User: The target is an AlpA family phage regulatory protein from Flavobacterium sp.

Target sequence: MKPVKILRLPEVLERYGKKETSYREAMASGLVPMFVQLGGRSVGVPEHELDQVIRARIAGLSDDEIRKLVTRIHEERARIAAELIGGAA

Starting minibinder: MELADRLFAELVRLLNEDDRLADLLNDEKFRRAIERARDVVRSVEERASREAILVVFRIQLRNFAYNYFYDNEELREEFIRIVERVVERFRRAQ

The two are predicted to dock like this:
């Protein structure tokens, strides 16, 4: 069982190295993980997901390769939701 | 036609009927973002129950709305109403 940490918006932006508008533009283009809604106006990003995208940038992956990575990240979120709903395990 | 494709076909149909949202269907960035959401829902179809697929669709499209319409509450709420109508229709069907 892996612990999950959700980074809040200020830390997401600090680690990513850009302002909120830049992050939202990248999000709309499929280049970073979408925000998770935490209730109220609170948002965050799971640390391991942001780390994958940052490492992909460090490794020099293209935007197309990063879009595929981000899609796989969101597919994993969907798989988790489906498992929790189905009561599997 | 797979369930995810049917859900998104109905979503697009209802968006096209909406006076304020129909123009977004002409925006390539919007279309690509919707297609990515569809691909995510498709990814669970093989293993998920029908009800789980409907909930995944709802989650994906509500998240899409909060992220895509972050600065326009009126359009965000209208989009979410359409998503809920799609979900309700498919829950009542068969």
């Amino acid at each position: 069982m892996k612990p999950v940490k959700i980074l809040r918006l200020p830390e997401v932006l600090e680690r990513y190295g850009k302002k909120e508008t830049s992050y939202r533009e990248a999000m709309a283009s499929g280049l970073v993980p979408m925000f998770v809604q935490l209730g109220g106006r609170s948002v965050g990003v799971p640390e391991h997901e942001l780390d994958q995208v940052i490492r992909a940038r460090i490794a020099g992956l293209s935007d197309d390769e990063i879009r595929k990575l981000v899609t796989r990240i969101h597919e994993e979120r969907a798989r988790i939701a489906a498992e929790l709903i189905g009561g599997a395990a | 036609m797979e369930l995810a494709d049917r859900l998104f076909a109905e979503l697009v149909r209802l968006l096209n009927e909406d006076d304020r949202l129909a123009d977004l269907l002409n925006d390539e960035k919007f279309r690509r973002a919707i297609e990515r959401a569809r691909d995510v829902v498709r990814s669970v179809e093989e293993r998920a129950s029908r009800e789980a697929i409907l909930v995944v669709f709802r989650i994906q499209l509500r998240n899409f709305a909060y992220n895509y319409f972050y600065d326009n509450e009126e359009l965000r709420e209208e989009f979410i109403r359409i998503v809920e109508r799609v979900v309700e229709r498919f829950r009542r069907a068969q």

Advisor: All structures and binding effects discussed here are inferred by computation, not measured.

User: What does p.Asn67Ser do? Asn67, in the binder's fourth helix, rests against target Met27.

Advisor: The mutant comes out ahead in the prediction and becomes the reference. Ser67 keeps Met27, adds target Met34 and hydrogen-bonds to the backbone of target Phe35. Binder Arg62 and Asn63 gain hydrogen bonds to target Gln37, and binder Val56 reaches target Ala78. A smaller polar side chain probably lets the helix settle closer.

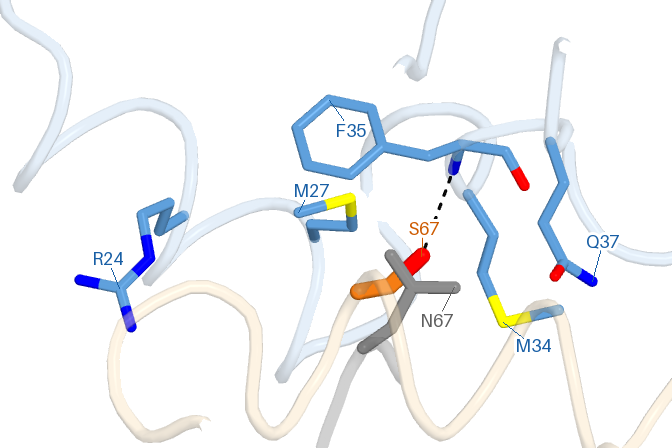
Binder replacement p.Asn67Ser near target Met27, Met34 and Phe35, with the old side chain gray, the new one orange and target residues blue. Each close-up shows one of several predicted models, with close polar atoms joined by dashes; the description keeps to bonds found in a majority of the models.

User: And p.Val44Leu/p.Ala48Trp/p.Val56Phe/p.Tyr66Ser? Binder Val44 touches target Ala78, loop residue Ala48 grazes target Ala82, and Val56 meets both alanines. Binder Tyr66 lies against target Gln37 and Val43.

Advisor: Predicted affinity is far lower, and the reference stays. The binder has no reliable modelled placement, so its contacts are unknown. Added bulk may crowd the target's alanine-rich helix, while serine gives up an aromatic surface, but these effects cannot be separated.

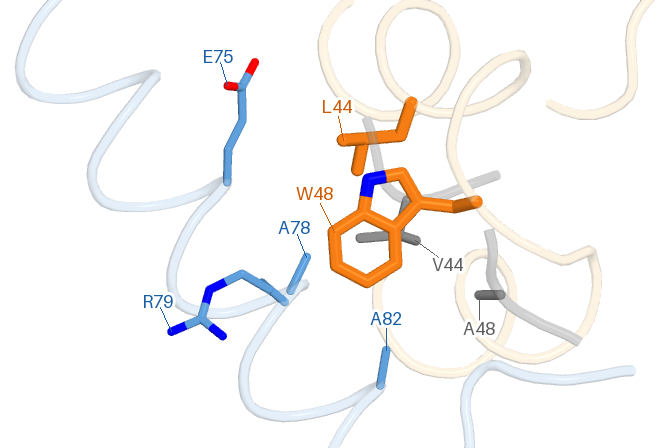
Binder replacements p.Ala48Trp and p.Val44Leu near target Ala78, Arg79 and Ala82.

User: What about p.Gln60Ile, in the fourth helix? Binder Gln60 only brushes target Met34 and His74.

Advisor: It is predicted to be neutral and is not kept. Isoleucine brushes the same residues, apparently too lightly for its hydrophobicity to matter.

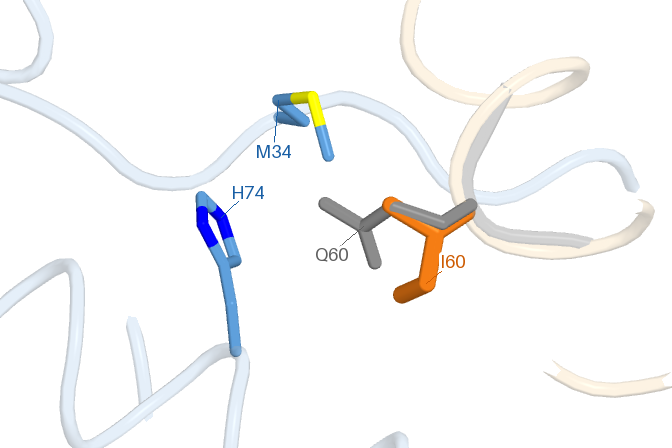
Binder replacement p.Gln60Ile near target Met34 and His74.

User: Binder Arg62, on the same helix, hydrogen-bonds to target Gln37. How does p.Arg62Ser fare?

Advisor: Predicted affinity is about the same, so arginine stays. Serine loses the bond and hardly reaches Gln37. That bond seems to contribute little, perhaps because water can satisfy the same groups.

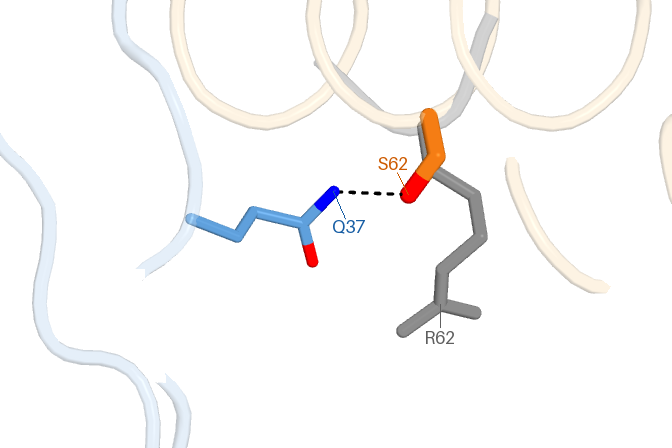
Binder replacement p.Arg62Ser near target Gln37.

User: Consider p.Arg62Lys/p.Phe64Ala/p.Tyr66Gln/p.Glu73Phe. Besides the Arg62 bond, binder Phe64 touches target Met34, Tyr66 covers target Gln37 and Val43, and Glu73, in the fifth helix, forms a salt bridge with target Arg41.

Advisor: This mutant falls far behind in the prediction and is dropped. Lys62 and Phe73 have no stable partners, Ala64 scarcely reaches Met34, and Gln66 hydrogen-bonds to Gln37 but leaves Val43. Elsewhere contacts shift, with binder Ser67 losing Met34. Removing aromatic packing and a salt bridge together is a plausible cause, though no single replacement can be blamed.

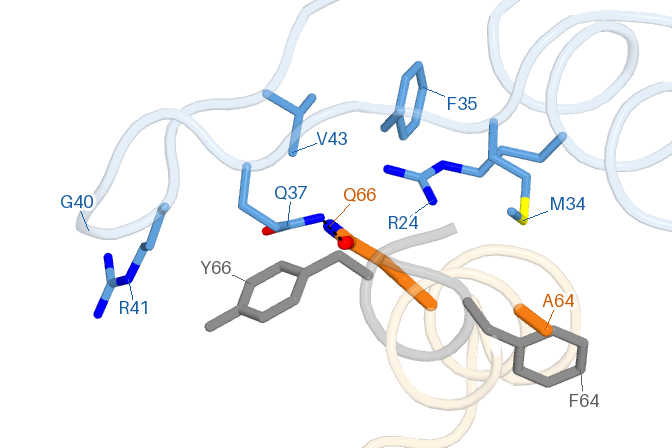
Binder replacements p.Tyr66Gln and p.Phe64Ala near target Met34, Gln37 and Val43.

User: What happens with p.Ala37Gln/p.Asp39Gln/p.Tyr66Trp/p.Tyr68Met? In the binder's third helix, Ala37 has no stable partner and Asp39 grazes target Glu75. In the fourth, Tyr66 meets target Gln37 and Val43, and Tyr68 meets target Ala28.

Advisor: Predicted affinity is higher, and this mutant becomes the reference. Binder Gln37 reaches target Met34, while Gln39 still only grazes Glu75. Trp66 adds target Arg41 to tyrosine's contacts, and Met68 touches target Met27 as well as Ala28. Binder Lys29 gains a hydrogen bond to target Ser29, and binder Asn63 now bonds to the backbone of target Gln37. The broader ring may cover the target's strands better, and removing an acid near Glu75 may help, but credit belongs to the set.

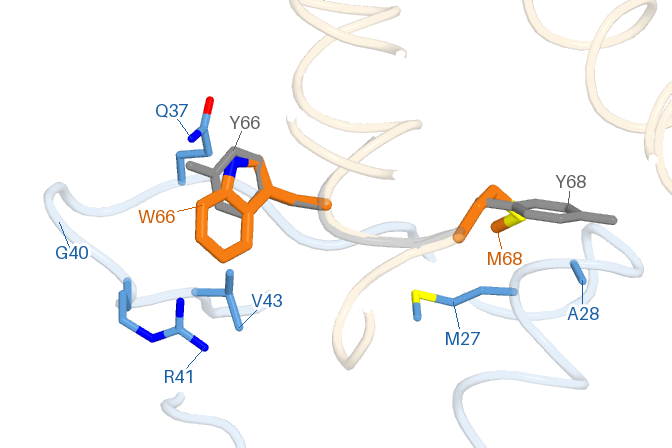
Binder replacements p.Tyr66Trp and p.Tyr68Met near target Met27, Ala28, Gln37, Arg41 and Val43.

User: What does p.Ser67Trp do? Binder Ser67 sits against target Met27 and Met34 and bonds to the backbone of target Phe35.

Advisor: It is predicted to be strongly deleterious, so serine stays. Tryptophan touches target Met27, Phe35 and Val43, but loses Met34 and the backbone bond. Binder Lys29 also loses target Ala28 and Ser29. The ring probably forces the binder out of its close fit, consistent with serine being favored over the larger asparagine.

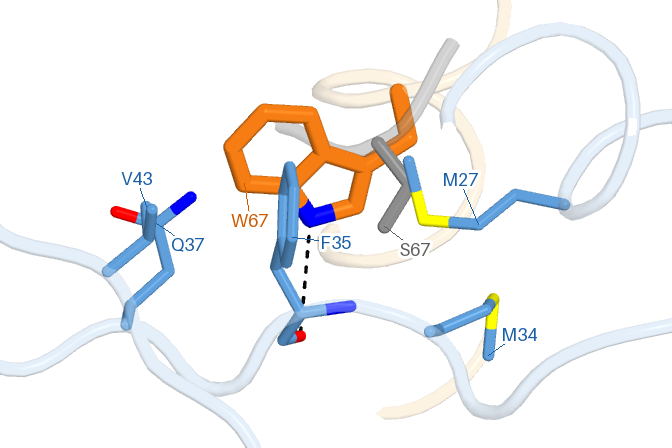
Binder replacement p.Ser67Trp near target Met27, Met34, Phe35 and Val43.

User: Its neighbor, binder Met68, touches target Met27 and Ala28. What about p.Met68Ala?

Advisor: The predicted effect is negligible, and the reference is unchanged. Alanine makes no lasting target contact, which suggests that methionine's packing is dispensable and did not by itself drive the earlier gain.

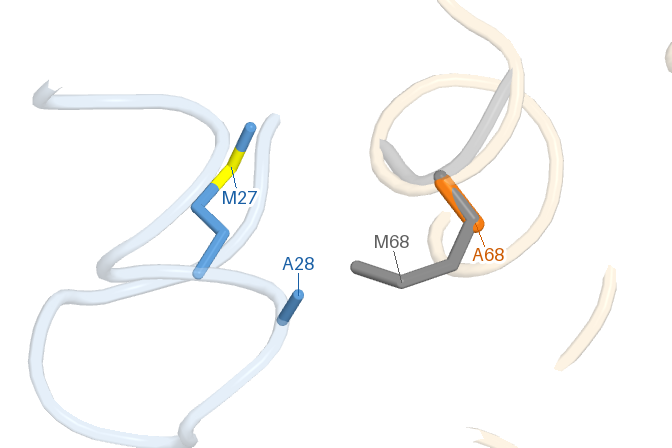
Binder replacement p.Met68Ala near target Met27 and Ala28.

User: Binder Arg76, in the fifth helix, sits near the like charge of target Arg41. How does p.Arg76Lys compare?

Advisor: It comes out level in the prediction and is not adopted. Lysine leaves a positive charge near Arg41, so any repulsion presumably persists.

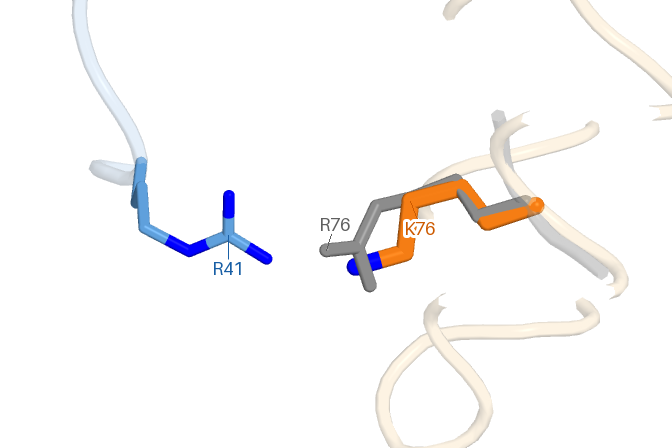
Binder replacement p.Arg76Lys near target Arg41.

User: And p.Ala33Gln? Binder Ala33, in the third helix, makes only glancing contact with target Ala28.

Advisor: Predicted affinity hardly moves, so alanine stays. Glutamine rests against Ala28 and hydrogen-bonds to the backbone of target Met27. However, binder Lys29, Arg36 and Arg62 lose their hydrogen bonds to target Ser29, Ala28 and Gln37, respectively. The gains and losses may cancel.

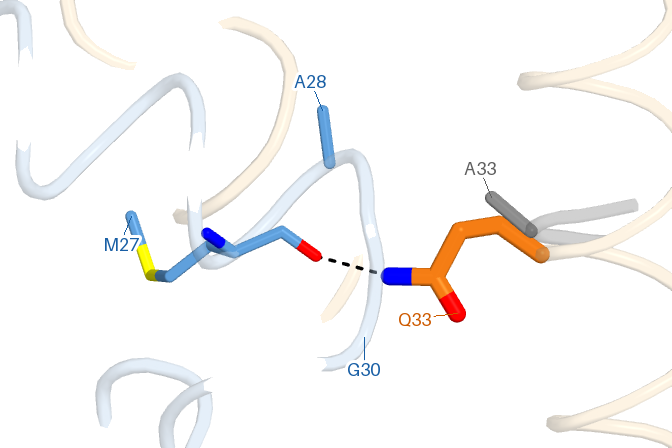
Binder replacement p.Ala33Gln near target Met27, Ala28 and Gly30.

User: Take p.Arg36Gln/p.Ser67Val/p.Met68Glu/p.Glu73Asp. Binder Arg36 bonds to the backbone of target Ala28 and lies near target Arg67. Binder Ser67 touches target Met27 and Met34 and bonds to Phe35, Met68 meets target Met27 and Ala28, and Glu73 pairs with target Arg41.

Advisor: The predicted effect is strongly negative, and the mutant is set aside. Gln36 loses its backbone bond, only grazing target Arg67 and Thr71. Val67 touches Met27, Ala28 and Met34 but has no hydroxyl to offer Phe35. Glu68 and the shorter Asp73 find no stable partners, and binder Lys29 loses target Ala28 and Ser29. Losing several polar anchors probably matters, though their shares are unknown.

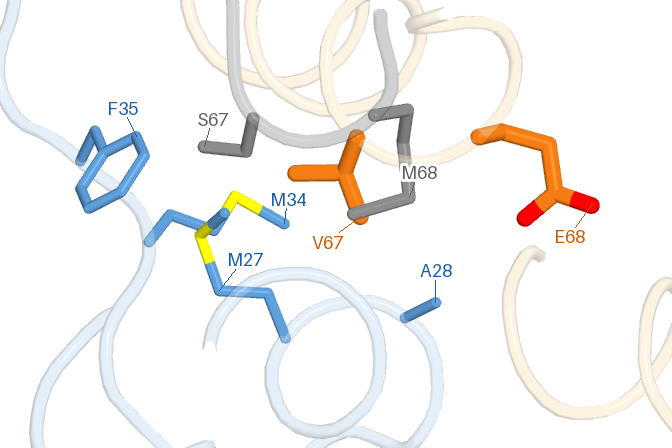
Binder replacements p.Ser67Val and p.Met68Glu near target Met27, Ala28, Met34 and Phe35.

User: How about p.Val44Trp/p.Asn63Ile/p.Trp66Tyr/p.Met68Trp? Binder Val44 touches target Ala78, and Asn63 bonds to the backbone of target Gln37. Binder Trp66 covers target Gln37, Arg41 and Val43, and Met68 meets target Met27 and Ala28.

Advisor: The mutant comes out far behind in the prediction and is not kept. Its modelled position is too uncertain to assign contacts. Earlier references accommodate Tyr66, so crowding by the new tryptophans or isoleucine's inability to replace the Asn63 bond seem likelier causes, but neither is isolated.

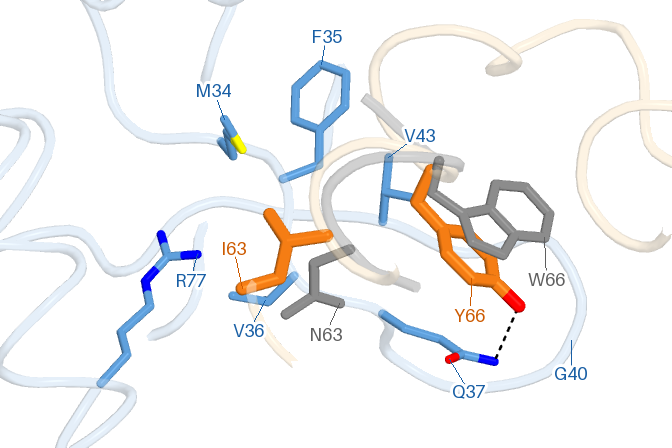
Binder replacements p.Trp66Tyr and p.Asn63Ile near target Phe35, Val36, Gln37 and Val43.

User: What of p.Val40Leu/p.Ala52Pro/p.Glu73His/p.Arg76Lys? Binder Val40, in the third helix, touches target His74 and Glu75, and Ala52, in the fourth, touches target Ala82 and Ile85. Binder Glu73 and Arg76 both sit by target Arg41.

Advisor: Predicted affinity is lower, so the reference stands. Leu40 adds target Ala78 and Pro52 keeps alanine's contacts, but binder Gln37 loses target Met34. His73 turns the salt bridge into a hydrogen bond, and Lys76 has no stable partner. Since p.Arg76Lys alone is predicted to be neutral, the lost charge pairing or proline's strain on the helix may be responsible.

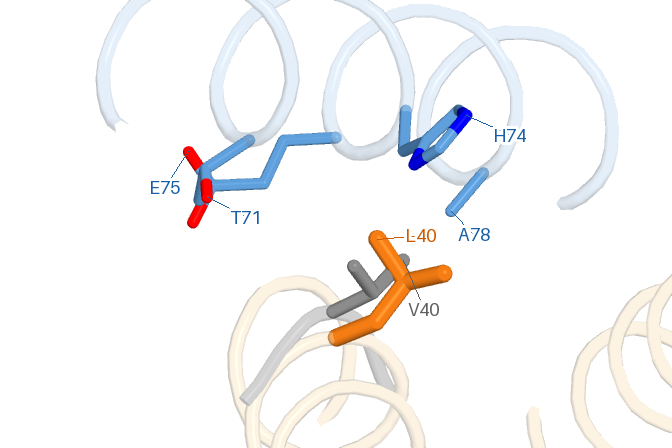
Binder replacement p.Val40Leu near target His74, Glu75 and Ala78.

User: What does p.Val44Leu do alone? Binder Val44, in the third helix, rests on target Ala78.

Advisor: It is predicted to be neutral, and valine stays. Leucine reaches target Ala82 as well, so there seems to be room for modest growth without reward. This replacement alone is therefore unlikely to explain the large predicted loss in the earlier mutant containing it.

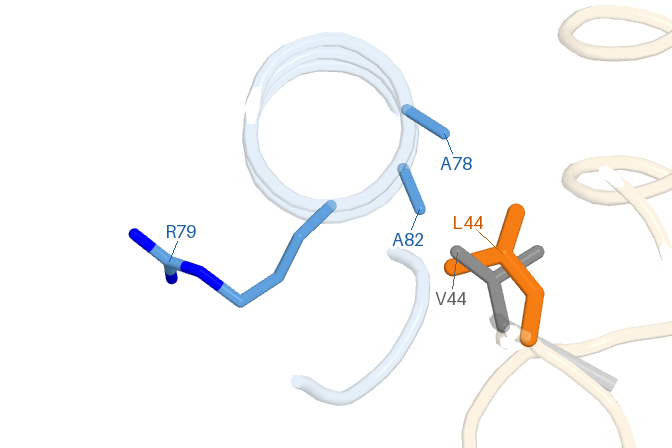
Binder replacement p.Val44Leu near target Ala78, Arg79 and Ala82.

User: And p.Lys29Ile? Binder Lys29, in the third helix, forms a salt bridge with target Glu25, touches target Ala28 and hydrogen-bonds to target Ser29.

Advisor: The prediction shows essentially no change, and lysine is retained. Isoleucine keeps only the Ala28 contact. The polar interactions may be worth little because they compete with water.

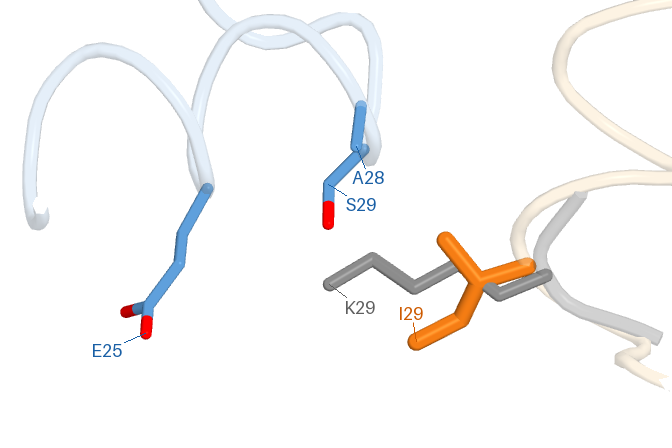
Binder replacement p.Lys29Ile near target Glu25, Ala28 and Ser29.

User: Binder Val55, in the fourth helix, lies against target Ile85. How does p.Val55Gln fare?

Advisor: Predicted affinity is much the same, so the reference holds. Glutamine still meets Ile85, possibly through its methylene groups, so a fully nonpolar side chain seems unnecessary here.

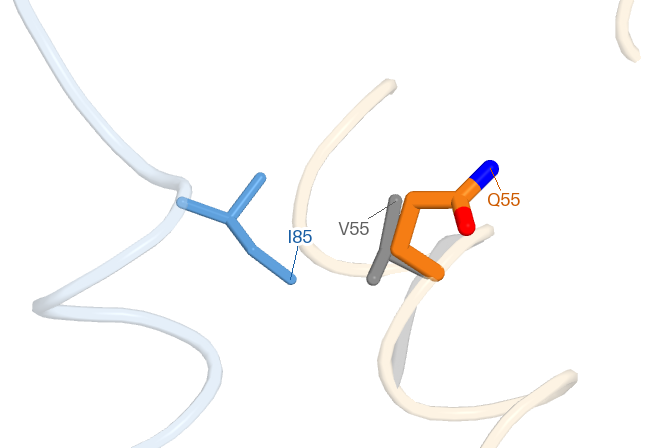
Binder replacement p.Val55Gln near target Ile85.

User: What about p.Lys29Asp/p.Ala33Met/p.Trp66Asn/p.Arg76Tyr? Binder Lys29 engages target Glu25, Ala28 and Ser29, and Ala33 grazes that same alanine. Binder Trp66 covers target Gln37, Arg41 and Val43, and Arg76 sits near Arg41.

Advisor: The set is predicted to be strongly deleterious and is not kept. Asp29 loses stable contact, perhaps repelled by Glu25. Met33 rests on Ala28, Tyr76 skims target Gln37, and Asn66 keeps only Val43. Binder Tyr70, in the following loop, also loses target Leu9, Glu20 and Phe35. Removing the ring at 66 may loosen this whole region, although the other replacements could contribute.

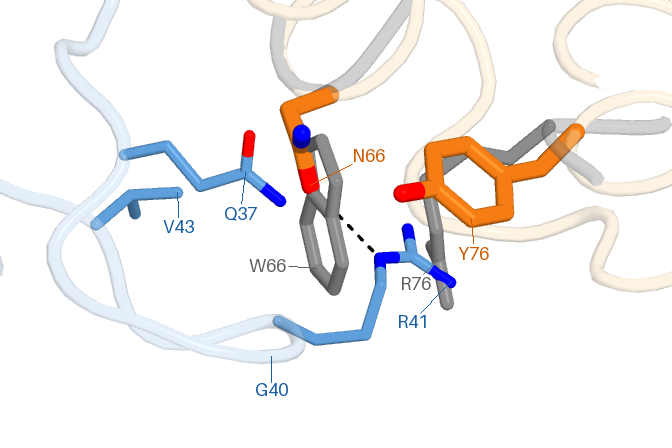
Binder replacements p.Trp66Asn and p.Arg76Tyr near target Gln37, Arg41 and Val43.

User: Which design is best overall?

Advisor: It is the reference carrying p.Ala37Gln/p.Asp39Gln/p.Tyr66Trp/p.Asn67Ser/p.Tyr68Met. It comes out far ahead of the starting design in the prediction, with a confidently modelled interface.

Its sequence is: MELADRLFAELVRLLNEDDRLADLLNDEKFRRAIERQRQVVRSVEERASREAILVVFRIQLRNFAWSMFYDNEELREEFIRIVERVVERFRRAQ

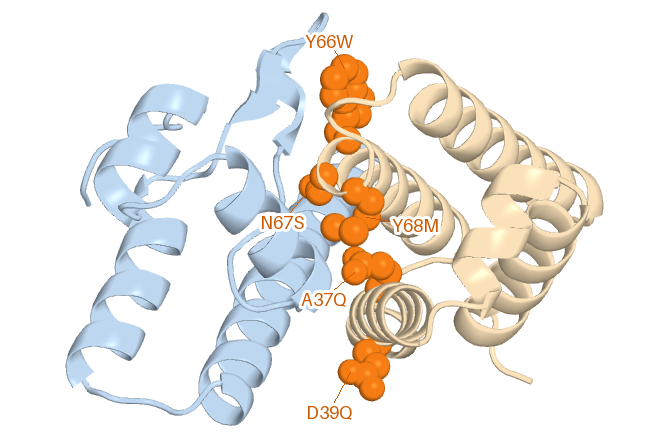
The whole final complex, with the target pale blue, the binder pale orange and side chains that differ from the start as orange spheres.

User: What does this target want from a binder?

Advisor: The predictions most clearly favor a small hydrogen-bonding side chain at binder position 67, where serine fits against target Met27 and Met34 and bonds to the Phe35 backbone. They also favor a large aromatic at 66, over target Gln37, Arg41 and Val43, and glutamate at 73, paired with Arg41. Every mutant giving up that aromatic character or that salt bridge falls behind in the prediction, though always with other replacements present.

The modelled interface also uses binder Arg36 and Asn63 for backbone hydrogen bonds, Phe64 against target Met34, and Tyr70 and Asp71 around target Arg24. Compact nonpolar residues at binder 40, 44, 52 and 56 line the target helix from His74 to Ile85. None of these positions is shown individually to be essential.

Binder positions 29, 33, 44, 55, 60, 62, 68 and 76 each tolerate the single replacement tried, with no predicted gain. The predictions disfavor bulk at 67 and, less certainly, small polar residues at 66, large aromatics facing target Ala78 and Ala82, and trading away several polar anchors at once.